Interface changes in a nanobody designed against a DUF6984 protein

The target was a DUF6984 family protein from Acetobacteraceae, with the sequence: MRIINNYELYFCKILYSAIPMSMDVSGNQFVWVVNQEMGSIRADYCTIYSPVHAVSTCETKDIDETPVVITLLLTKKNKFGELDFWKVNDEPIKNFFYLMENVEGSKNR

The starting binder was a 126-residue nanobody: EVQLVESGGGVVQPGGSLRLSCAASGFTVSDYLMYWYRQAAGIERELIASIGLFGSIYYVDSVKGRFTISRDNSENTMYLQMNSLRAEDTGLYYCAKDGLGDEYTSGVRREELLVWGQGTLVTVSS

Folding the sequences together gives this model.
């Protein structure tokens, strides 16, 4: 368990901007890394079994040009639940800072 | 109900071309990350191409320059144009939709959340 980092907050800001809800995650948020290869995180008040639902998605690319899809998921109470990173070829993400440079957009789901 | 129906498979000689279609219902194709996979006999399904919500495109190296993924939003259909076909391209071709949906647990692999079509058979024979 650790505090949320700057690139994770960056993507949360982008993804929350596409939905009508106020961002309820800050630099003080404790998180679990729930996927080591992709770096997906959950809020500390979630377990891996806590239900979450997708509300916003953006698209970027890794340094090897492979698309990475990043999804914001909320709890049933509409609190920050999960930030999901998915590289489309199922390989580990090589450079998380590079992901911030190539954001293609964000979309409400 | 979400459904994906592939078509356009068949028998073709090496060097030939085929165009596969993935007709979607129950959702809008342009709102989701969409995929083409193929499966040769005795092998796990292989991702070969994807097209993103904002138009980003991925190809596996073995098909780059030969295959083209596209979509037509007016027909709610995704396509795979396959040129310069080789014997090793033989297999069952599936389209798939990103199924990351209303609720899930992170203990389930993202691939298990995909929504699949029934597949269309491509045979490249000399």
């Amino acid at each position: 368990m650790r505090i949320i980092n700057n690139y994770e907050l960056y993507f949360c800001k982008i993804l929350y901007s596409a939905i009508p809800m106020s961002m309820d995650v800050s630099g003080n948020q404790f998180v679990w890394v729930v996927n080591q290869e992709m770096g997906s995180i959950r809020a500390d008040y979630c377990t891996i079994y806590s239900p979450v639902h997708a509300v916003s998605t953006c698209e970027t690319k890794d340094i090897d040009e492979t698309p990475v899809v990043i999804t914001l998921l909320l709890t049933k109470k509409n609190k920050f639940g999960e930030l999901d990173f998915w590289k489309v070829n199922d390989e580990p993400i090589k450079n998380f800072f590079y992901l911030m440079e190539n954001v293609e957009g964000s979309k409400n789901r | 109900e979400v459904q994906l129906v592939e078509s356009g498979g068949g028998v073709v000689q090496p060097g030939g071309s085929l165009r596969l279609s993935c007709a979607a219902s129950g959702f809008t194709v342009s709102d989701y990350l969409m995929y083409w996979y193929r499966q040769a006999a005795g092998i796990e399904r292989e991702l070969i191409a994807s097209i993103g919500l904002f138009g980003s495109i991925y190809y596996v190296d073995s098909v780059k320059g030969r295959f083209t993924i596209s979509r037509d939003n007016s027909e709610n259909t995704m396509y795979l144009q396959m040129n310069s076909l080789r014997a090793e391209d033989t297999g069952l071709y599936y389209c798939a939709k990103d199924g990351l949906g209303d609720e899930y647990t992170s203990g389930v692999r993202r691939e298990e959340l995909l929504v699949w079509g029934q597949g269309t058979l491509v045979t490249v024979s000399s």

Every structure here, and every verdict on whether binding rose, fell or held steady, came from computation rather than measurement. Residues are numbered sequentially along each chain, not by an antibody scheme. Each mutant was made from the template, the best design up to that point.

The starting nanobody lay across the target's strands using all three CDR loops. In CDR1, D31 paired with target K107, while L33 and Y35 faced target V69, V88 and W86. CDR2 gathered around target E59, with F54 reaching the target's G105 to K107 stretch. CDR3 ran along the target loop from I48 to V52, covered target L73, and placed R110 at target D84 and E111 near target D90.

The change L53S was predicted to stabilize the complex, and the mutant became the template. Leucine had rested against target T57 and K107. Serine gave up that packing, kept the backbone hydrogen bond to target E59 and added another from its hydroxyl. A small donor probably suited this carboxylate better than a hydrocarbon did.

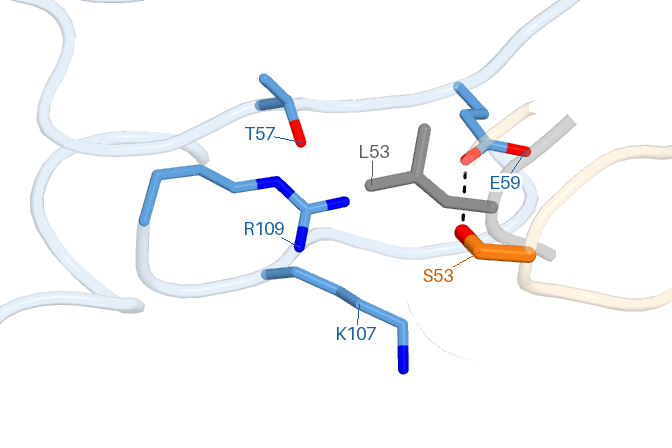
L53S, with the old side chain in gray, the new one in orange, and target T57, E59, K107 and R109 in blue. Here and below, any dashes link polar atoms that lie close in one sampled model; the text counts only contacts that most of the models share.

E103D with Y104T was predicted to be harmful. The shorter aspartate lost the glutamate's salt bridge to target K76 and its contact with target P51. Threonine preserved the backbone pairing with target V52 and the packing against target L73. Reduced reach may have been the cost, though neither change was tested alone.

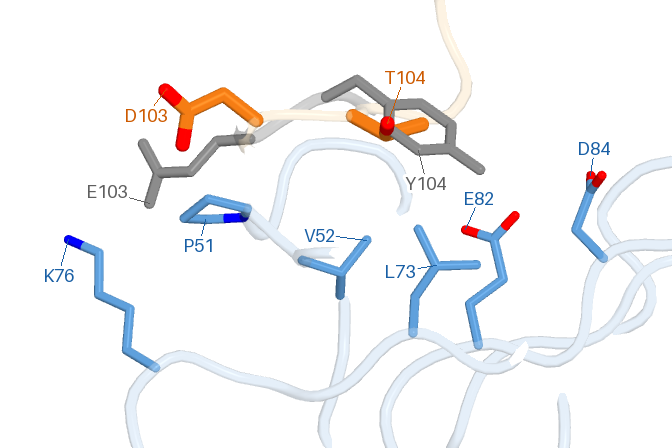
E103D and Y104T, shown with target P51, V52, L73 and K76.

Combining F54H and Y104V was predicted to destabilize the complex greatly. Phenylalanine had spanned target E59 and E104 through K107, whereas histidine met only E104. Valine held the backbone bond to target V52 but no longer reached target L73. Both sites lost packing, and either could have been responsible.

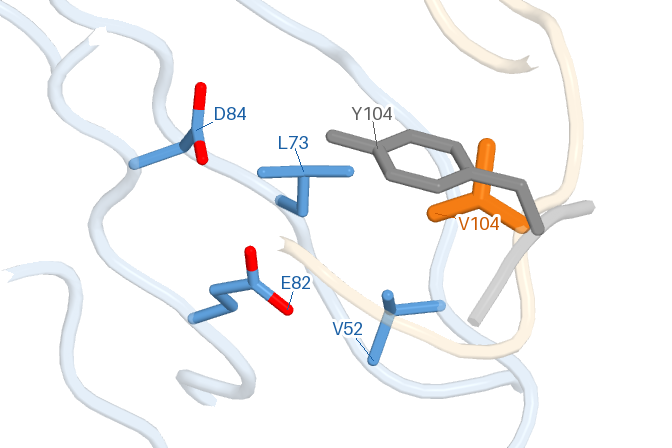
Y104V beside target V52, L73, E82 and D84.

The Y58A, S106R mutant was predicted to be much less stable as a complex. Alanine retained contact with target P67 but let go of target T66. Arginine formed salt bridges with target E82 and D84, yet brought its charge close to target R42, where serine had simply packed. That repulsion, the missing aromatic ring, or both may have outweighed the new pairs.

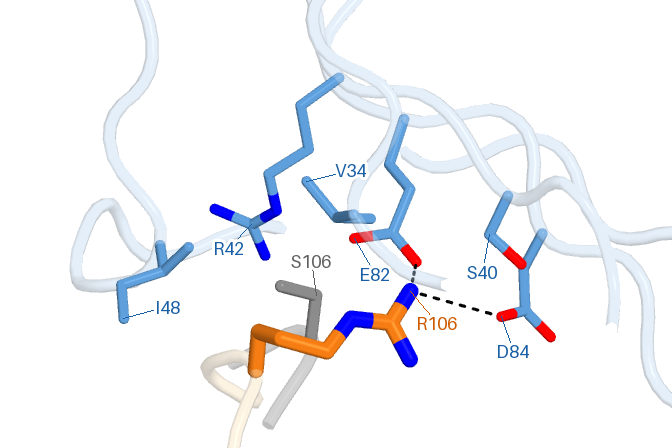
Binder S106R among target R42, I48, E82 and D84.

D31L together with G52H was predicted to be very harmful. In the template, D31 had engaged target K107 and R109, and G52 had just grazed target E59. The mutant could not be placed reliably on the target, so there were no new contacts to interpret. A lost salt bridge and crowding at binder position 52 were both plausible causes.

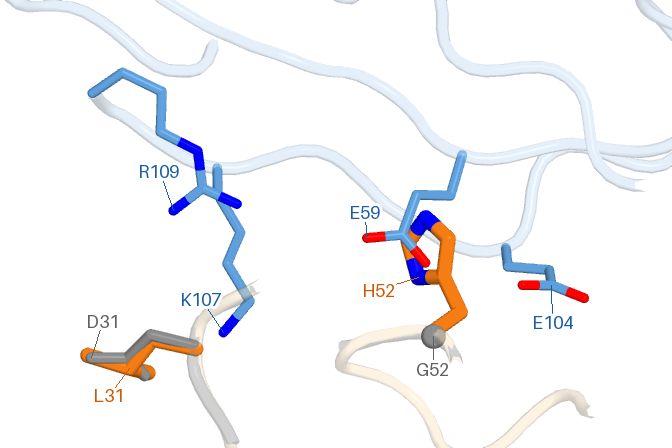
D31L and G52H laid onto the earlier design's pose, with target E59, E104, K107 and R109.

On its own, G52Q was predicted to destabilize the complex severely. Again no dependable binding arrangement emerged, and here replacing the glycine was sufficient. The position probably left little room for a large side chain next to target E59, or needed glycine to preserve the shape of CDR2. This mutant and the one just before it are best read with that uncertainty in mind.

Correction of order: G52Q followed a mutant carrying S53H and G101Y, which was predicted to be strongly harmful. Histidine kept the backbone bond to target E59 but lost serine's side-chain bond, and neighbouring F54 slipped off target E59 and S106. Tyrosine reached target L73, where glycine had only brushed target A54. Disturbance of CDR2 was a likely cause, although the two changes were not separated.

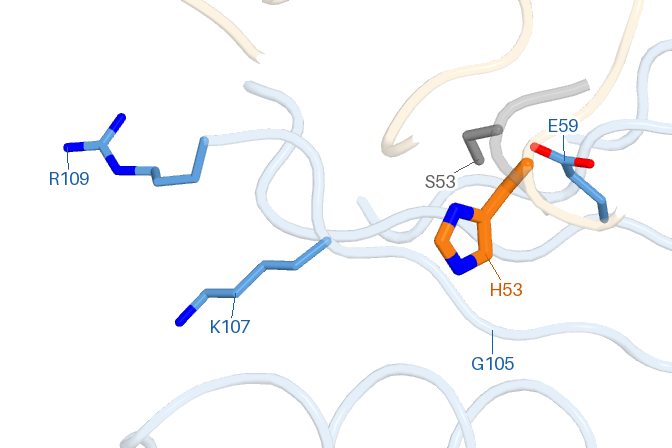
S53H near target E59, G105, K107 and R109.

G52Q, taken in its place after that mutant, was thus also compared with the L53S template, and its large predicted loss left that template in use.

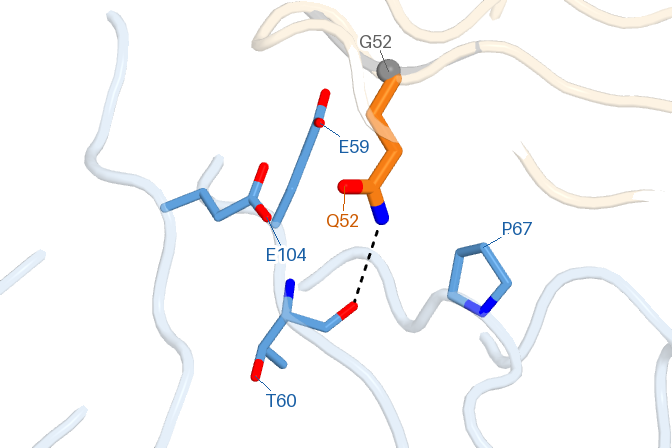
G52Q with target E59, T60, P67 and E104.

A large destabilization was predicted for F54K. Lysine touched only target E104, abandoning the ring's contacts with target E59, G105, S106 and K107, and binder Y32 came away from target R109. As a single change, it suggested that this surface wanted a broad nonpolar face, which a flexible cation could not supply even with acidic residues nearby.

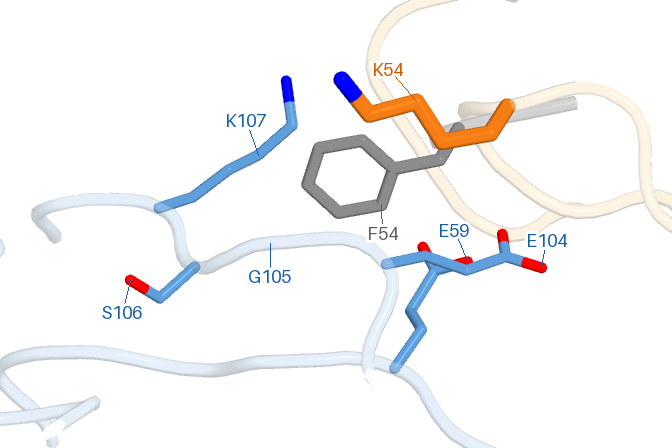
F54K against target E59 and E104 through K107.

L33Y plus Y104L was predicted to be very harmful. Tyrosine at 33 packed against target E59, P67, V69 and V88, where leucine had made only glancing contact. Leucine at 104 gained a backbone bond to target R42 but lost the pairing with target V52 and the contact with target L73. Loosening of CDR3 or excess bulk at 33 could have explained the result.

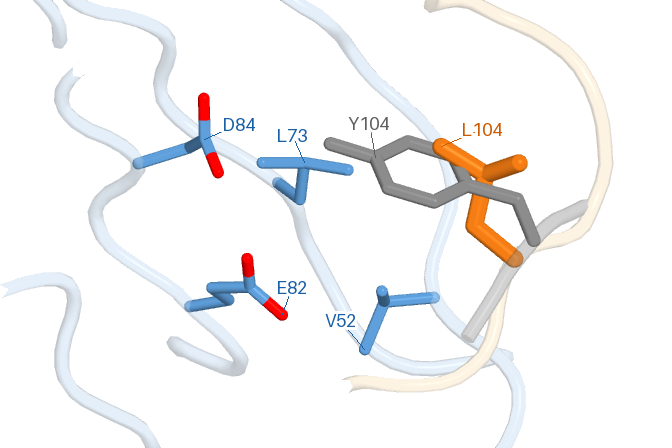
Y104L alongside target V52, L73, E82 and D84.

The binder changes R109K and R110N were predicted to destabilize the complex. R110 had formed a salt bridge with target D84 and lain against target W86; asparagine lost the bridge and only skimmed target W86 and D90. Lysine at 109 picked up contact with the tryptophan, where the arginine had no steady partner, but this apparently did not compensate.

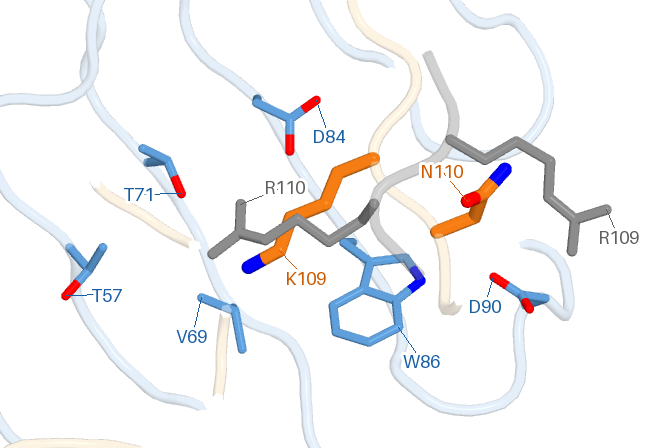
Binder R109K and R110N, with target D84, W86 and D90 among the residues drawn.

L33I with E111R was predicted to be helpful, and both changes entered the template. Isoleucine settled against target E59 and V69, which leucine had hardly reached. At 111, an acid next to target D90 gave way to an arginine that paired with it and packed against target W86. Better fit and relief of charge repulsion were both reasonable explanations, and their shares remained unknown.

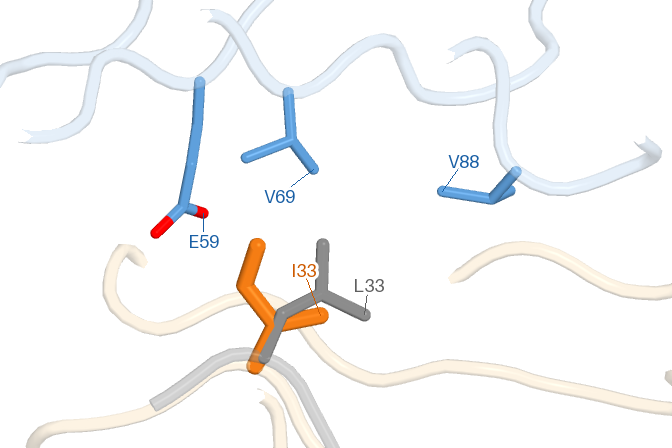
L33I facing target E59, V69 and V88.

L100I was predicted to be harmless but of no clear benefit, so the template kept leucine. The side chain's packing moved from target A54 to target T71 and L73. Nearby, CDR3 gained backbone bonds to target A54 and V52, while E103 lost contact with target P51. These exchanges seemed to cancel.

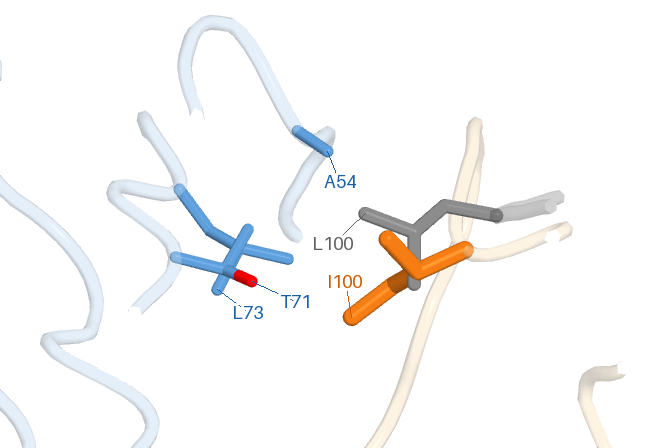
L100I with target A54, T71 and L73.

For R110V with L114Y, the prediction was a destabilized complex. Both positions packed against target W86 before and after, so their own contacts did not explain the loss. Elsewhere, binder Y104 lost its bond to target R42 and its packing against target V52, hinting at a shift in CDR3.

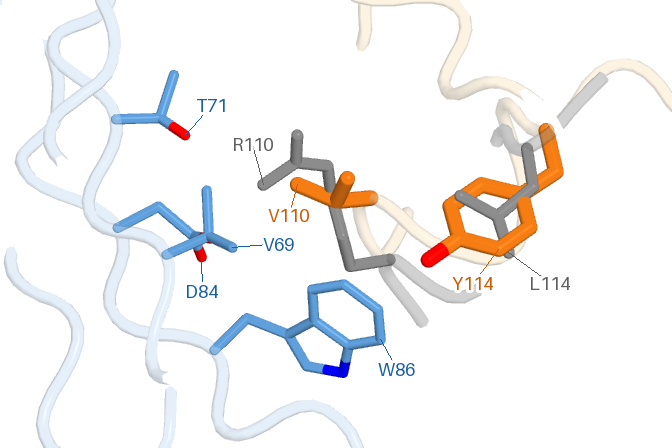
R110V and L114Y near target V69, T71, D84 and W86.

L100I combined with D102P was predicted to stabilize the complex, and this mutant became the template. Isoleucine again moved from target A54 to T71 and L73. Proline, like the aspartate, only brushed target V52 and H53. Since L100I alone had been neutral, the gain pointed to proline, at least alongside isoleucine. The contacts did not account for it; proline may have stiffened the loop in a suitable shape.

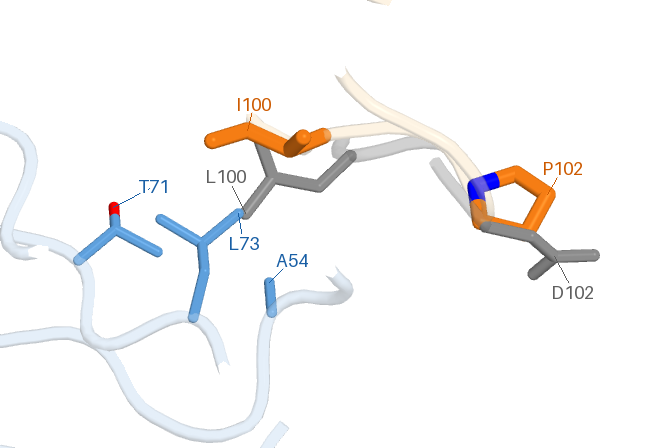
L100I and D102P, shown with target A54, T71 and L73.

I33L and S53G together were predicted to be highly harmful. Leucine returned to marginal contact with target E59 and V69. Glycine made backbone bonds to target E59 and K107 but had no hydroxyl to offer the carboxylate. Both changes removed a side-chain contact with the same target glutamate, which suggested that this site mattered.

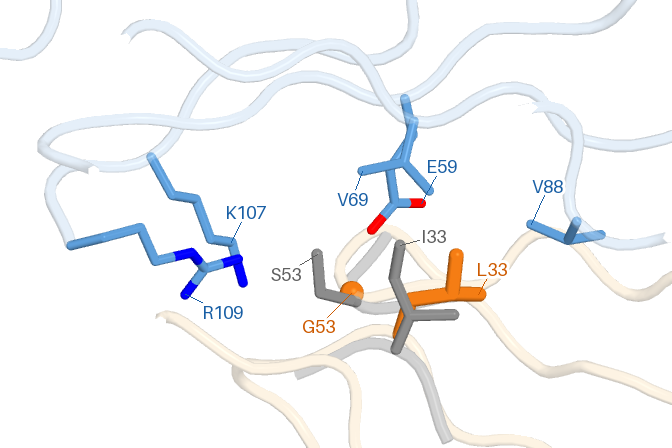
I33L and S53G around target E59, V69, V88 and K107.

The reversion S53L was predicted to destabilize the complex greatly. Leucine packed against target T57, E59 and K107, but the side-chain hydrogen bond disappeared and binder F54 lost contact with target E59 and K107. Serine probably served both by bonding to the glutamate and by leaving room for the adjacent ring.

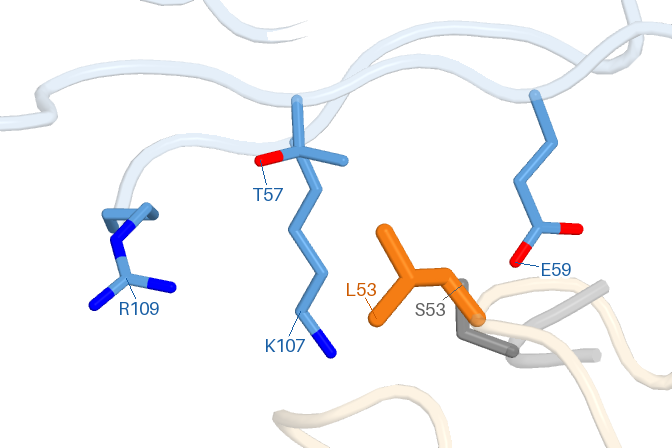
S53L beside target T57, E59, K107 and R109.

Considerable harm was predicted from D31S with L114I. Serine kept the backbone bond to target R109, and isoleucine still met target W86. In CDR3, I100 lost target L73 and T105 lost target Y49. The direct contacts left so large an effect unexplained, although removing a negative charge near target K107 and R109 may have contributed.

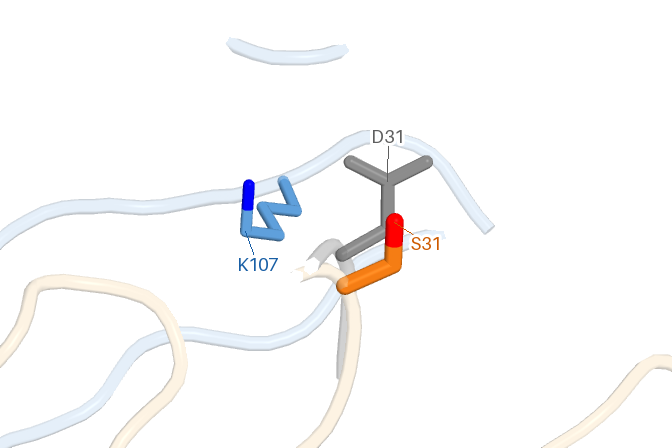
D31S next to target K107.

I100Y with R111T was predicted to leave stability about unchanged, and the template was retained. Tyrosine kept the contacts with target T71 and L73, added target A54 and hydrogen-bonded to target D84. Threonine stayed against target W86 but lost the salt bridge to target D90, which binder R109 took over. Each change may have been harmless, or a gain may have offset a loss.

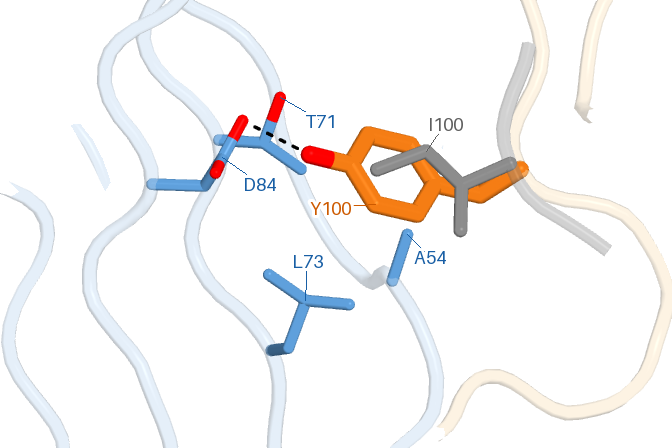
I100Y among target A54, T71, L73 and D84.

The best design carried L33I, L53S, L100I, D102P and E111R. It was predicted to form a far more stable complex than the starting nanobody, with a confidently modelled interface. Its sequence was: EVQLVESGGGVVQPGGSLRLSCAASGFTVSDYIMYWYRQAAGIERELIASIGSFGSIYYVDSVKGRFTISRDNSENTMYLQMNSLRAEDTGLYYCAKDGIGPEYTSGVRRRELLVWGQGTLVTVSS

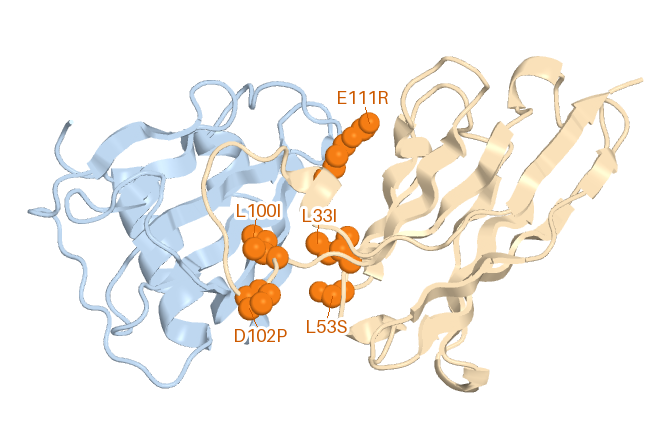
The final complex, with the target in pale blue, the binder in pale orange and side chains that differ from the start as orange spheres.

The predictions favored, above all, a closely fitted CDR2 around target E59: glycine at binder position 52, a small hydrogen-bonding serine at 53, and phenylalanine at 54 lying across target E104 to K107. Single changes supported each of these. Paired changes, which gave weaker evidence, favored isoleucine at 33 against target V69, aspartate at 31 near the target's basic C terminus, and tyrosine at 58 over target T66 and P67.

In CDR3, they favored proline at 102, a sizeable hydrophobic or aromatic residue at 100, and retention of E103 and Y104 by target P51, V52 and L73. Around target D84, W86 and D90, the preferred designs kept R110 and offered D90 an arginine from position 111 or 109. The things to avoid were bulk at 52 or 53 and loss of the phenyl ring at 54, and, less certainly, smaller residues at 104 or 110, an acid beside target D90, or a cation beside target R42.